Fitting an antibody to a basic patch on a Campylobacter thioesterase

A surface crowded with arginine and lysine is awkward to bind. Its long, charged side chains are comfortable in water, and a binder that covers them must make up for the hydration they lose. The site on this target, a YbgC/YbaW family acyl-CoA thioester hydrolase from Campylobacter, mixes such charges with hydrophobic side chains and exposed loop backbone.

Target sequence: MKIFYYEFIVGEDAIDVNHHANNAHYVIWMQEAANAHSNAVGDLIETNLAQNRTWMVRRHEIDYLGQLFLGDKVRVKTWTQPEKRSCSKRFYEFSKDGAPVASAVTTYVFYDLARGRPIAIPPEIAKLYED

Starting antibody Fv: VH: QVELVQSGAEVKKPGESLKISCKGSGYTFTSNAVGWVRQAPGKGLEWMGEINIDTSYIEYSPSFQGQVTISADKSISTAYLQWSSLKASDTAMYYCARHYKFKLYFLYWGQGTLVTVSS VL: DIALTQPASVSGSPGQSITISCTGTSSDVGELPEVSWYQQHPGKAPKLMIYEDSERASGVSNRFSGSKSGNTASLTISGLQAEDEADYYCSSLDSSGTYDVFGGGTKLTVL

The predicted pose of the binder on its target:
């Protein structure tokens, strides 16, 4: 299993009227981290779409452990685990200065867009997320 | 809520053509794929194939490839199963069914269309 | 390439438990893909009971449970009642994920 690290700085677009990061904005950061990891290992959205295949999100689960503020530097540790033939779970650990601020899980389903149903994760894609 | 309504029972003679329908309605997060399932009298369920109404992609069971035609009319949310020349062995109950978008099982079933082919 | 084999019939008395097996033959994988179970009363369309090996469909009694180990799936019905008398079908996918496959069906009789 190949572990990936994603870093970002909390910008004004993420801050709500209570002067901390909007809880909904974590979904955006999760998508950014997932895309960065997928791009880095060669699991490209364009390549999958050319084959009428895509990763679809079925569920996000987020535990909010601390708060983030404007200007905070955040590190996201992320990795995946296949769960079933068509499903993979992506795990996220958000930290600030080494302290945990959130953890999350996304359930992805590998999907055939032409047929309109889930399909097995191809072994060539599953291998990209292994060491 | 998804509802699948099939056309009424048919009594035909060998050699005649037939087209039966399955109309979907209601709110749905299901894929637009409609499957067809055959059940001969006193026999089990057999998956015949499916069509994605949005993309027009059709997948046939190898057992039924070339024996029937699956089609759809997206503008009226209707799938079709069609024979150019019926045989007595086509006598069966025919169900349409849809699976839930992210799942590999049939949650929604039509009421069935009984097709009787006799000389 | 996958055939799903079920016993032709099973029977039990009211209040007993019974198990219906569904065994696949696989040329390539060795493990059965996700299994679902359907109940069919005479003259009626099939009804989903169990999906993803062990998950009960909405509104299905907790007397129904599913399991899978290797190439064999099982449907267990506890506390048998007269209304459980029906035909039961397992379903899965072939090894390629291309074709849906149904088992041959099992007639459950409640004596």
């Amino acid at each position: 299993m190949k572990i990936f690290y994603y870093e970002f700085i909390v910008g004004e677009d993420a801050i709500d009227v209570n002067h901390h990061a909007n809880n909904a904005h974590y979904v955006i950061w999760m998508q950014e981290a997932a895309n960065a990891h997928s791009n880095a290992v060669g699991d490209l959205i364009e390549t999958n779409l050319a084959q009428n295949r895509t990763w679809m999100v079925r569920r996000h689960e987020i535990d909010y452990l601390g708060q983030l503020f404007l200007g905070d530097k955040v590190r996201v540790k992320t990795w995946t685990q296949p769960e079933k033939r068509s499903c993979s779970k992506r795990f996220y650990e958000f930290s600030k200065d080494g302290a945990p601020v959130a953890s999350a899980v996304t359930t992805y389903v590998f999907y055939d867009l032409a047929r309109g149903r889930p399909i097995a994760i191809p072994p060539e894609i599953a291998k990209l997320y292994e060491d | 809520q998804v509802e699948l309504v099939q056309s009424g029972a048919e009594v035909k003679k060998p050699g005649e053509s037939l087209k039966i329908s399955c109309k979907g309605s209601g709110y749905t997060f299901t894929s637009n794929a409609v499957g067809w399932v055959r059940q001969a009298p006193g026999k089990g369920l057999e998956w015949m194939g499916e069509i994605n109404i949005d993309t027009s992609y059709i997948e046939y069971s190898p057992s039924f490839q070339g024996q029937v035609t699956i089609s759809a009319d997206k503008s009226i949310s209707t799938a079709y199963l069609q024979w150019s020349s019926l045989k007595a062995s086509d006598t069966a109950m025919y169900y349409c069914a849809r699976h839930y978008k992210f799942k590999l099982y049939f949650l929604y079933w039509g009421q069935g269309t009984l097709v009787t082919v006799s000389s | 390439d996958i055939a799903l084999t079920q016993p032709a019939s099973v029977s039990g008395s009211p209040g007993q438990s019974i198990t219906i097996s569904c065994t696949g033959t696989s040329s390539d994988v060795g493990e059965l893909p996700e299994v679902s179970w359907y109940q069919q009363h005479p003259g009626k369309a099939p009804k989903l009971m169990i999906y993803e090996d062990s998950e009960r469909a909405s509104g299905v009694s907790n007397r129904f449970s599913g399991s899978k180990s290797g190439n064999t799936a099982s449907l267990t019905i506890s506390g048998l009642q007269a209304e459980d008398e029906a035909d039961y079908y397992c379903s899965s996918l072939d090894s390629s994920g291309t074709y849906d496959v149904f088992g041959g069906g099992t007639k459950l009789t409640v004596l």

All structures and outcomes here are computed predictions, unverified by measurement. Numbering is sequential along each chain. Antibody residues are marked HC (heavy chain) or LC (light chain), and unmarked residues belong to the target.

At the start, the second HC binding loop lies against Ala114 and Arg115, while HC Glu50 and LC Asp100 pair with Arg117. HC Phe102 rests on the strands that carry Met56, Arg58, Val109 and Tyr111. Each candidate is made from the working design, the best so far, and compared with it.

1. Consider HC leucine 104 to asparagine, which is predicted to improve binding. In the third HC loop, leucine rests against Pro118, whereas asparagine hydrogen bonds to Arg117. That bond plausibly outweighs the packing given up here and at Arg58, Tyr111 and Arg115. The replacement enters the working design.

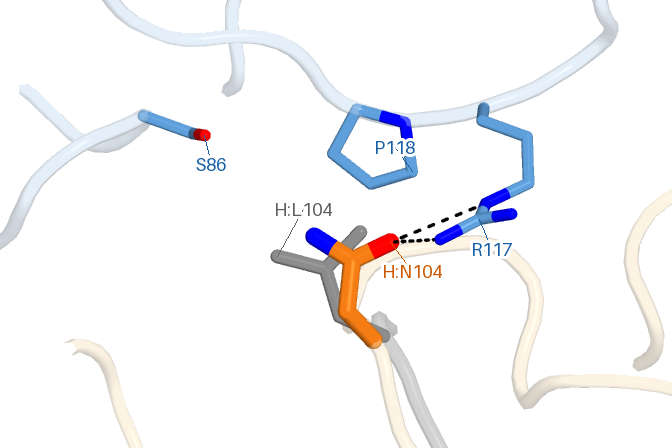
HC leucine 104 to asparagine beside Ser86, Arg117 and Pro118, with the old side chain gray, the new one orange and target residues blue. These views use one predicted model apiece and draw its polar contacts as dashes; a bond that most other predictions lack is treated as absent in the text.

2. Relative to the working design, HC alanine 33 to serine, HC tyrosine 57 to tryptophan and HC tyrosine 100 to phenylalanine make the modelled interaction weaker. HC Ser33 trades packing on Arg117 for a hydrogen bond to the Arg115 backbone. HC Trp57 still covers Ala114 and Arg115, and HC Phe100 loses a faint touch on Arg58. Poorer packing around Arg117 may contribute, but no replacement is isolated, and none is kept.

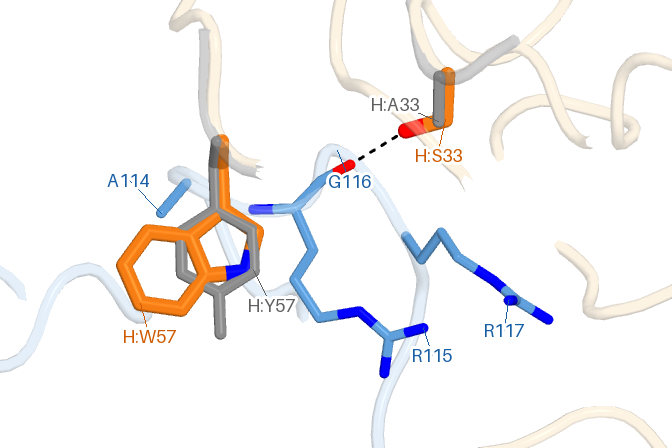
HC tyrosine 57 to tryptophan and HC alanine 33 to serine, with Ala114 through Arg117.

3. The short version for HC glutamate 59 to arginine, LC proline 33 to tyrosine and LC aspartate 100 to tryptophan: much worse predicted binding. The complex cannot be modelled reliably, so the new contacts are unknown. Removing the LC Asp100 salt bridge to Arg117 and adding positive charge near Arg115 are both plausible causes. The working design stands.

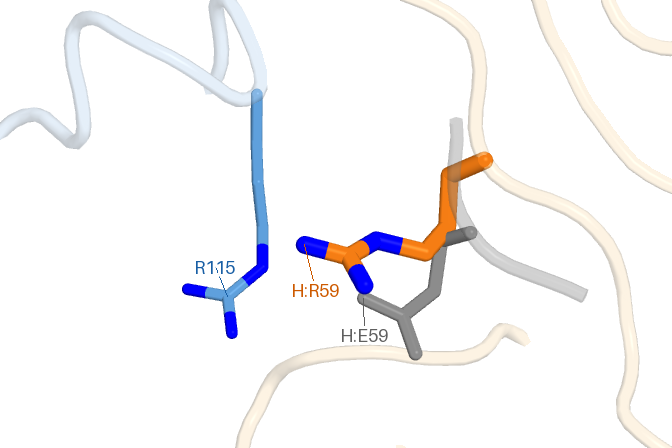
HC glutamate 59 to arginine, with Arg115.

4. HC asparagine 52 to tyrosine, HC asparagine 104 to glutamine and LC aspartate 100 to tyrosine are computed to destabilize the complex greatly. The old side chains all make polar contacts, HC Asn52 with the backbone of Ala114 and Arg115, the others with Arg117. No trustworthy pose emerges, perhaps because so much of this network is disturbed at once. The candidate is dropped.

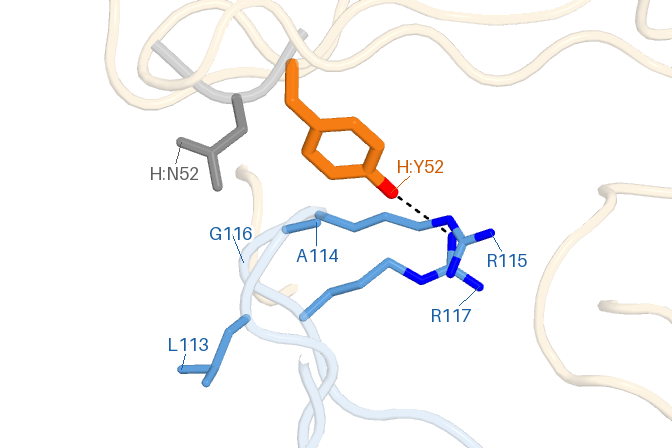
HC asparagine 52 to tyrosine, with Leu113 through Arg117.

5. Consider HC asparagine 32 to threonine, HC tyrosine 57 to aspartate and HC lysine 101 to valine, which together are expected to worsen binding. HC position 32 stays marginal, and HC Asp57 meets Ala114 and Arg115 with a smaller side chain. HC Val101 leans on Tyr111 but loses the backbone hydrogen bond to it, along with lysine's packing on Met56. HC Asn52 also releases the Arg115 backbone. The lost bonds may explain the decline, and nothing is carried forward.

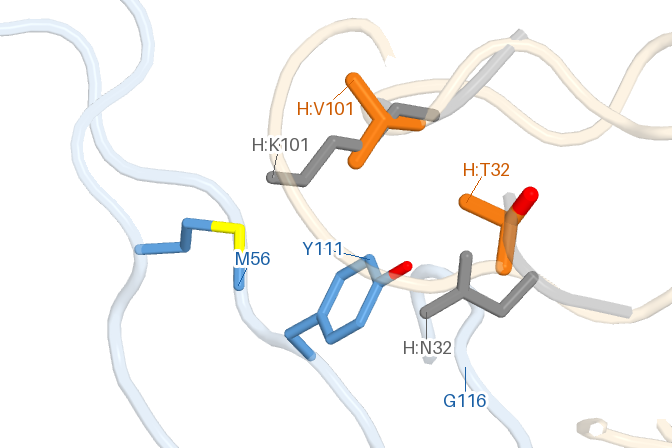
HC lysine 101 to valine and HC asparagine 32 to threonine, with Met56, Tyr111 and Gly116.

6. Relative to the working design, HC histidine 99 to tyrosine makes the predicted interaction neither stronger nor weaker. Both rings lie against Arg117. Tyrosine adds a hydrogen bond to it, and HC Asn104 gains one to the Pro118 backbone. New hydrogen bonds may only repay the cost of displacing water. Histidine stays.

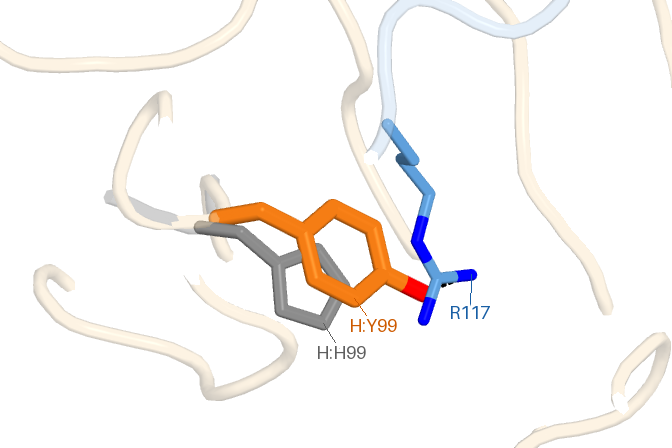
HC histidine 99 to tyrosine, with Arg117.

7. The short version for HC alanine 33 to tryptophan: far worse expected binding. This alanine in the first HC loop sits directly against Arg117. The candidate yields no dependable pose, and the simplest inference is that an indole cannot fit where a methyl group does. Alanine is retained.

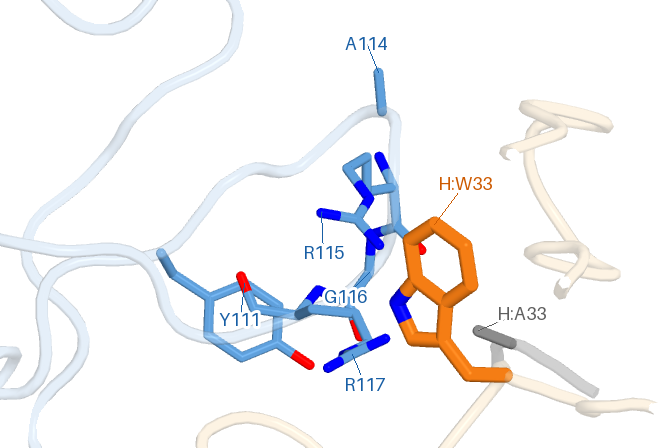
HC alanine 33 to tryptophan laid onto the earlier design's pose, with Tyr111 and Ala114 through Arg117.

8. HC histidine 99 to tyrosine, HC tyrosine 100 to serine and HC lysine 103 to glycine are predicted to stabilize the complex greatly. The hydrogen bonds of candidate 6 return, and HC Ser100 gives up a glancing contact with Arg58. HC Lys103 brushes Arg58, Lys84, Cys87 and Pro118, whereas glycine grazes only Pro118. Salt bridges form from LC Glu34 to Arg85 and from LC Glu52 to Arg58, although HC Phe102 leaves Val109. Removing a positive charge from basic surroundings plausibly helps, as may glycine's flexibility. All three replacements enter the working design.

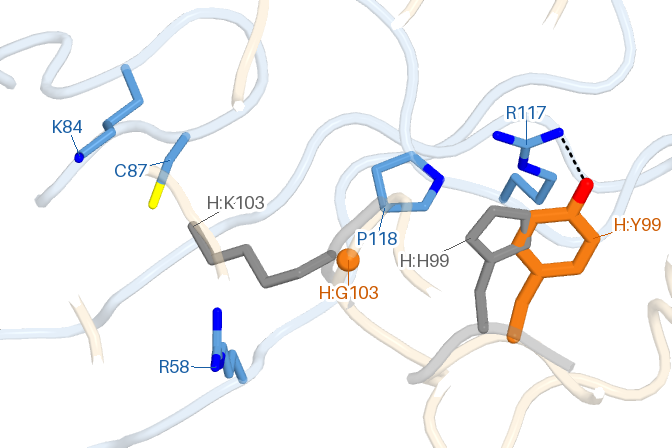
HC histidine 99 to tyrosine and HC lysine 103 to glycine, with Arg58, Lys84, Cys87, Arg117 and Pro118.

9. Consider HC phenylalanine 29 to leucine, HC asparagine 104 to proline and LC glycine 30 to aspartate, which sharply worsen modelled binding. Only HC position 104 has steady target contacts, and proline forfeits its hydrogen bonds to Arg117 and Pro118. Contacts with Tyr111, Met56 and Arg85 are also lost, suggesting that proline distorts the loop, though the other replacements could act indirectly. The candidate is set aside.

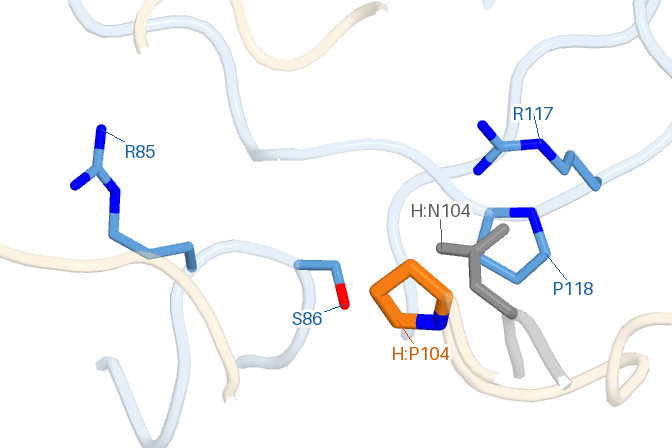
HC asparagine 104 to proline, with Arg85, Ser86, Arg117 and Pro118.

10. Relative to the working design, HC serine 31 to arginine, HC lysine 101 to glutamate and LC aspartate 53 to asparagine make the computed interaction weaker. HC Arg31 exchanges a hydrogen bond to the Gly116 backbone for packing on Tyr111, while HC Glu101 preserves the backbone bond to Tyr111. LC Asn53 loses the salt bridge to Lys84, which LC Glu52 takes up. These exchanges apparently fall short, and none is adopted.

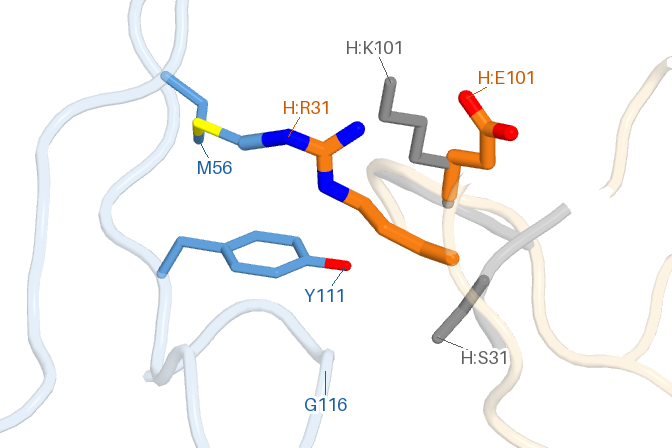
HC serine 31 to arginine and HC lysine 101 to glutamate, with Met56, Tyr111 and Gly116.

11. The short version for HC tyrosine 99 to glutamine, HC lysine 101 to leucine and LC threonine 98 to aspartate: much worse binding is predicted. HC Gln99 scarcely reaches Arg117, and HC Leu101 touches Tyr111 without the backbone bond. LC Asp98 and HC Glu59 gain salt bridges to Arg115, but HC Glu50 loses its own. HC Ser31 and HC Ala33 also lose their holds on Gly116 and Arg117. New charge pairs seem unable to compensate for a disturbed network, so the working design stands.

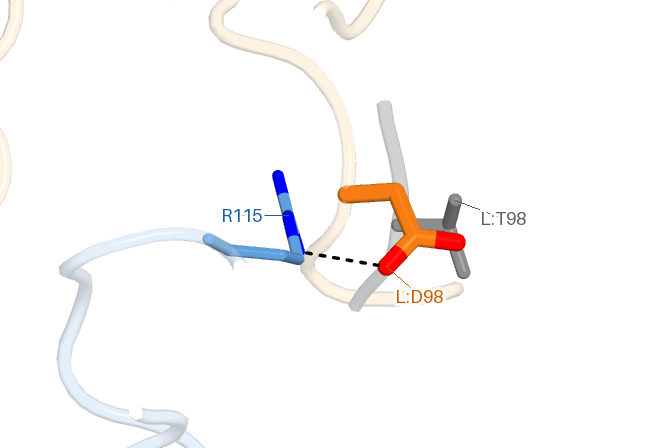
LC threonine 98 to aspartate, with Arg115.

12. HC serine 100 to tyrosine leaves the modelled stability of the complex about unchanged. Unlike serine, the restored ring lies against Arg58, and HC Phe102 recovers Val109, without evident benefit. Read alongside candidate 6, this points to HC Gly103 as the likely source of the gain in candidate 8, possibly in cooperation with HC Tyr99. Serine stays.

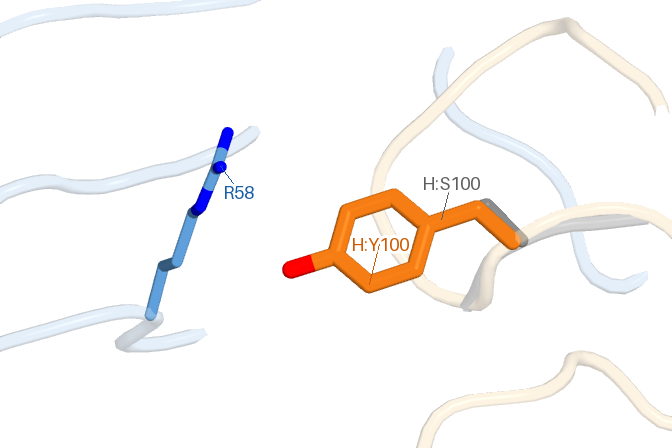
HC serine 100 to tyrosine, with Arg58.

13. Consider HC glutamate 50 to aspartate, HC asparagine 52 to proline and HC phenylalanine 102 to methionine, which are expected to worsen binding. The shorter acid keeps the salt bridges to Arg115 and Arg117 but stops packing against Arg117. Methionine keeps Met56 and Arg58 and adds Val57. Proline loses the hydrogen bonds to the Ala114 and Arg115 backbone, and HC Ser31 releases Gly116. A looser grip on this backbone is a reasonable explanation. The candidate is discarded.

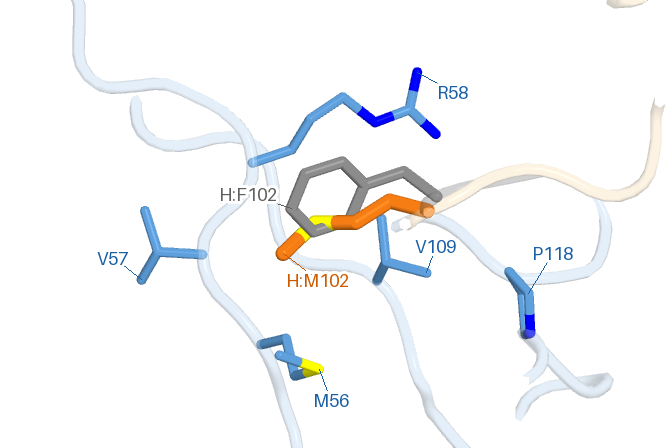
HC phenylalanine 102 to methionine, with Met56, Val57, Arg58, Val109 and Pro118.

14. Relative to the working design, HC tyrosine 57 to arginine, HC tyrosine 99 to alanine and HC asparagine 104 to tryptophan make the predicted interaction weaker. All three new residues contact the target, and HC Trp104 keeps the bond to the Pro118 backbone. However, neither HC Ala99 nor HC Trp104 hydrogen bonds to Arg117, and HC Arg57 brings like charge beside Arg115. Bonds to the Arg115 and Gly116 backbone and the Arg85 salt bridge are also lost. Packing seems a poor substitute here, and nothing is kept.

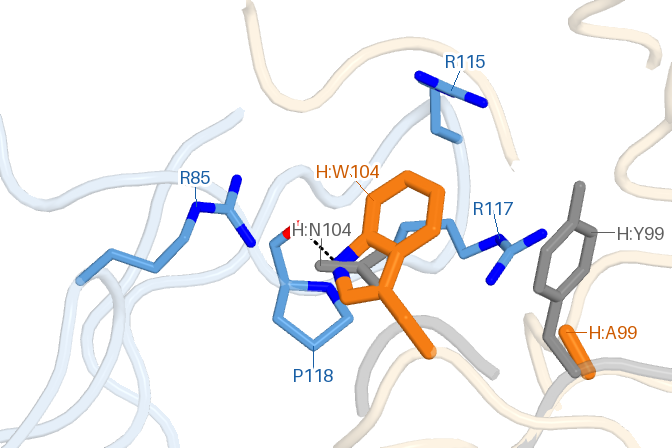
HC asparagine 104 to tryptophan and HC tyrosine 99 to alanine, with Arg85, Arg115, Arg117 and Pro118.

15. The short version for HC lysine 101 to leucine: likely no change in computed binding. Both residues bond to Tyr111 through their own backbone, which may be why the exchange matters little. This suggests that leucine alone does not account for candidate 11. Lysine remains.

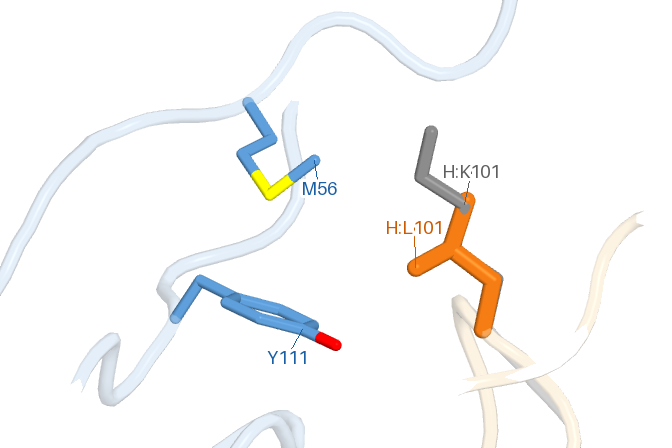
HC lysine 101 to leucine, with Met56 and Tyr111.

16. HC isoleucine 58 to threonine is predicted to leave the complex about as stable as before. Neither residue makes lasting contact with the target. Elsewhere, HC Phe102 regains Val109 and HC Asn104 loses its bond to Pro118, shifts that may be minor or may cancel. Isoleucine is retained.

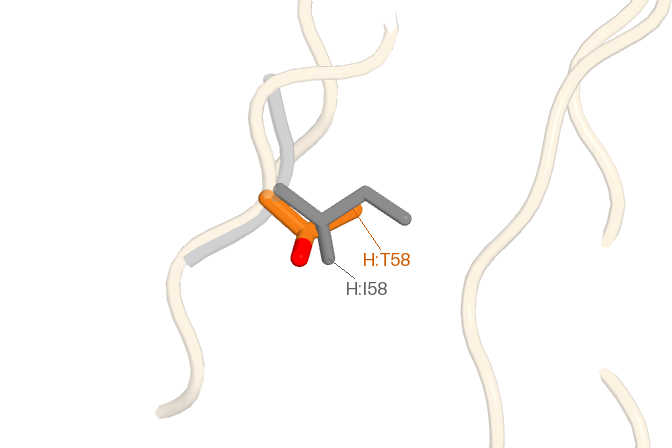
HC isoleucine 58 to threonine, with no target residue close enough to draw.

The best design overall is candidate 8, predicted to bind far better than the start. It differs from the start at HC Tyr99, HC Ser100, HC Gly103 and HC Asn104.

Final sequence: VH: QVELVQSGAEVKKPGESLKISCKGSGYTFTSNAVGWVRQAPGKGLEWMGEINIDTSYIEYSPSFQGQVTISADKSISTAYLQWSSLKASDTAMYYCARYSKFGNYFLYWGQGTLVTVSS VL: DIALTQPASVSGSPGQSITISCTGTSSDVGELPEVSWYQQHPGKAPKLMIYEDSERASGVSNRFSGSKSGNTASLTISGLQAEDEADYYCSSLDSSGTYDVFGGGTKLTVL

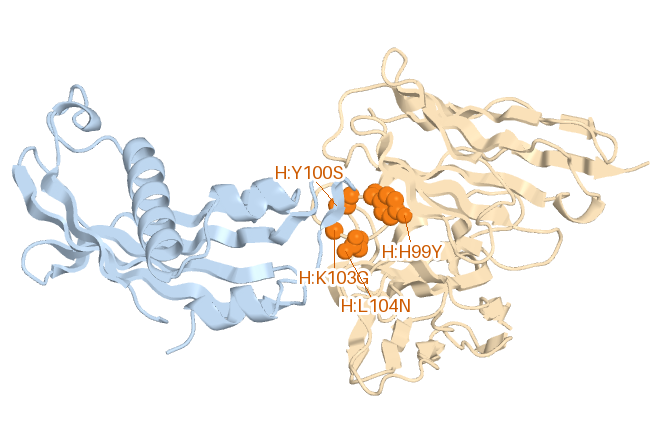
The whole final complex, with the target pale blue, the antibody pale orange and side chains that differ from the start as orange spheres.

The predictions favor a binder that surrounds Arg117 with complementary chemistry: acids at HC 50 and LC 100, a hydrogen-bonding asparagine at HC 104, a ring such as tyrosine or histidine at HC 99, and a small alanine at HC 33. They also favor compact polar side chains at HC 31, HC 52 and HC 55 to hold the backbone from Ala114 to Gly116, with HC Tyr57 alongside. HC Phe102 covers Met56 and Arg58, while acids at LC 34, LC 52 and LC 53 meet Arg85, Arg58 and Lys84. Many of these preferences rest on modelled contacts or grouped replacements, so they are less certain than those tested singly.

The predictions argue against bulk at HC 33 and, more tentatively, against positive charge at HC 103 or near Arg115, proline at HC 52 or HC 104, and aromatic rings in place of LC Asp100. Across the site, they favor preserving the polar network over simply adding contacts.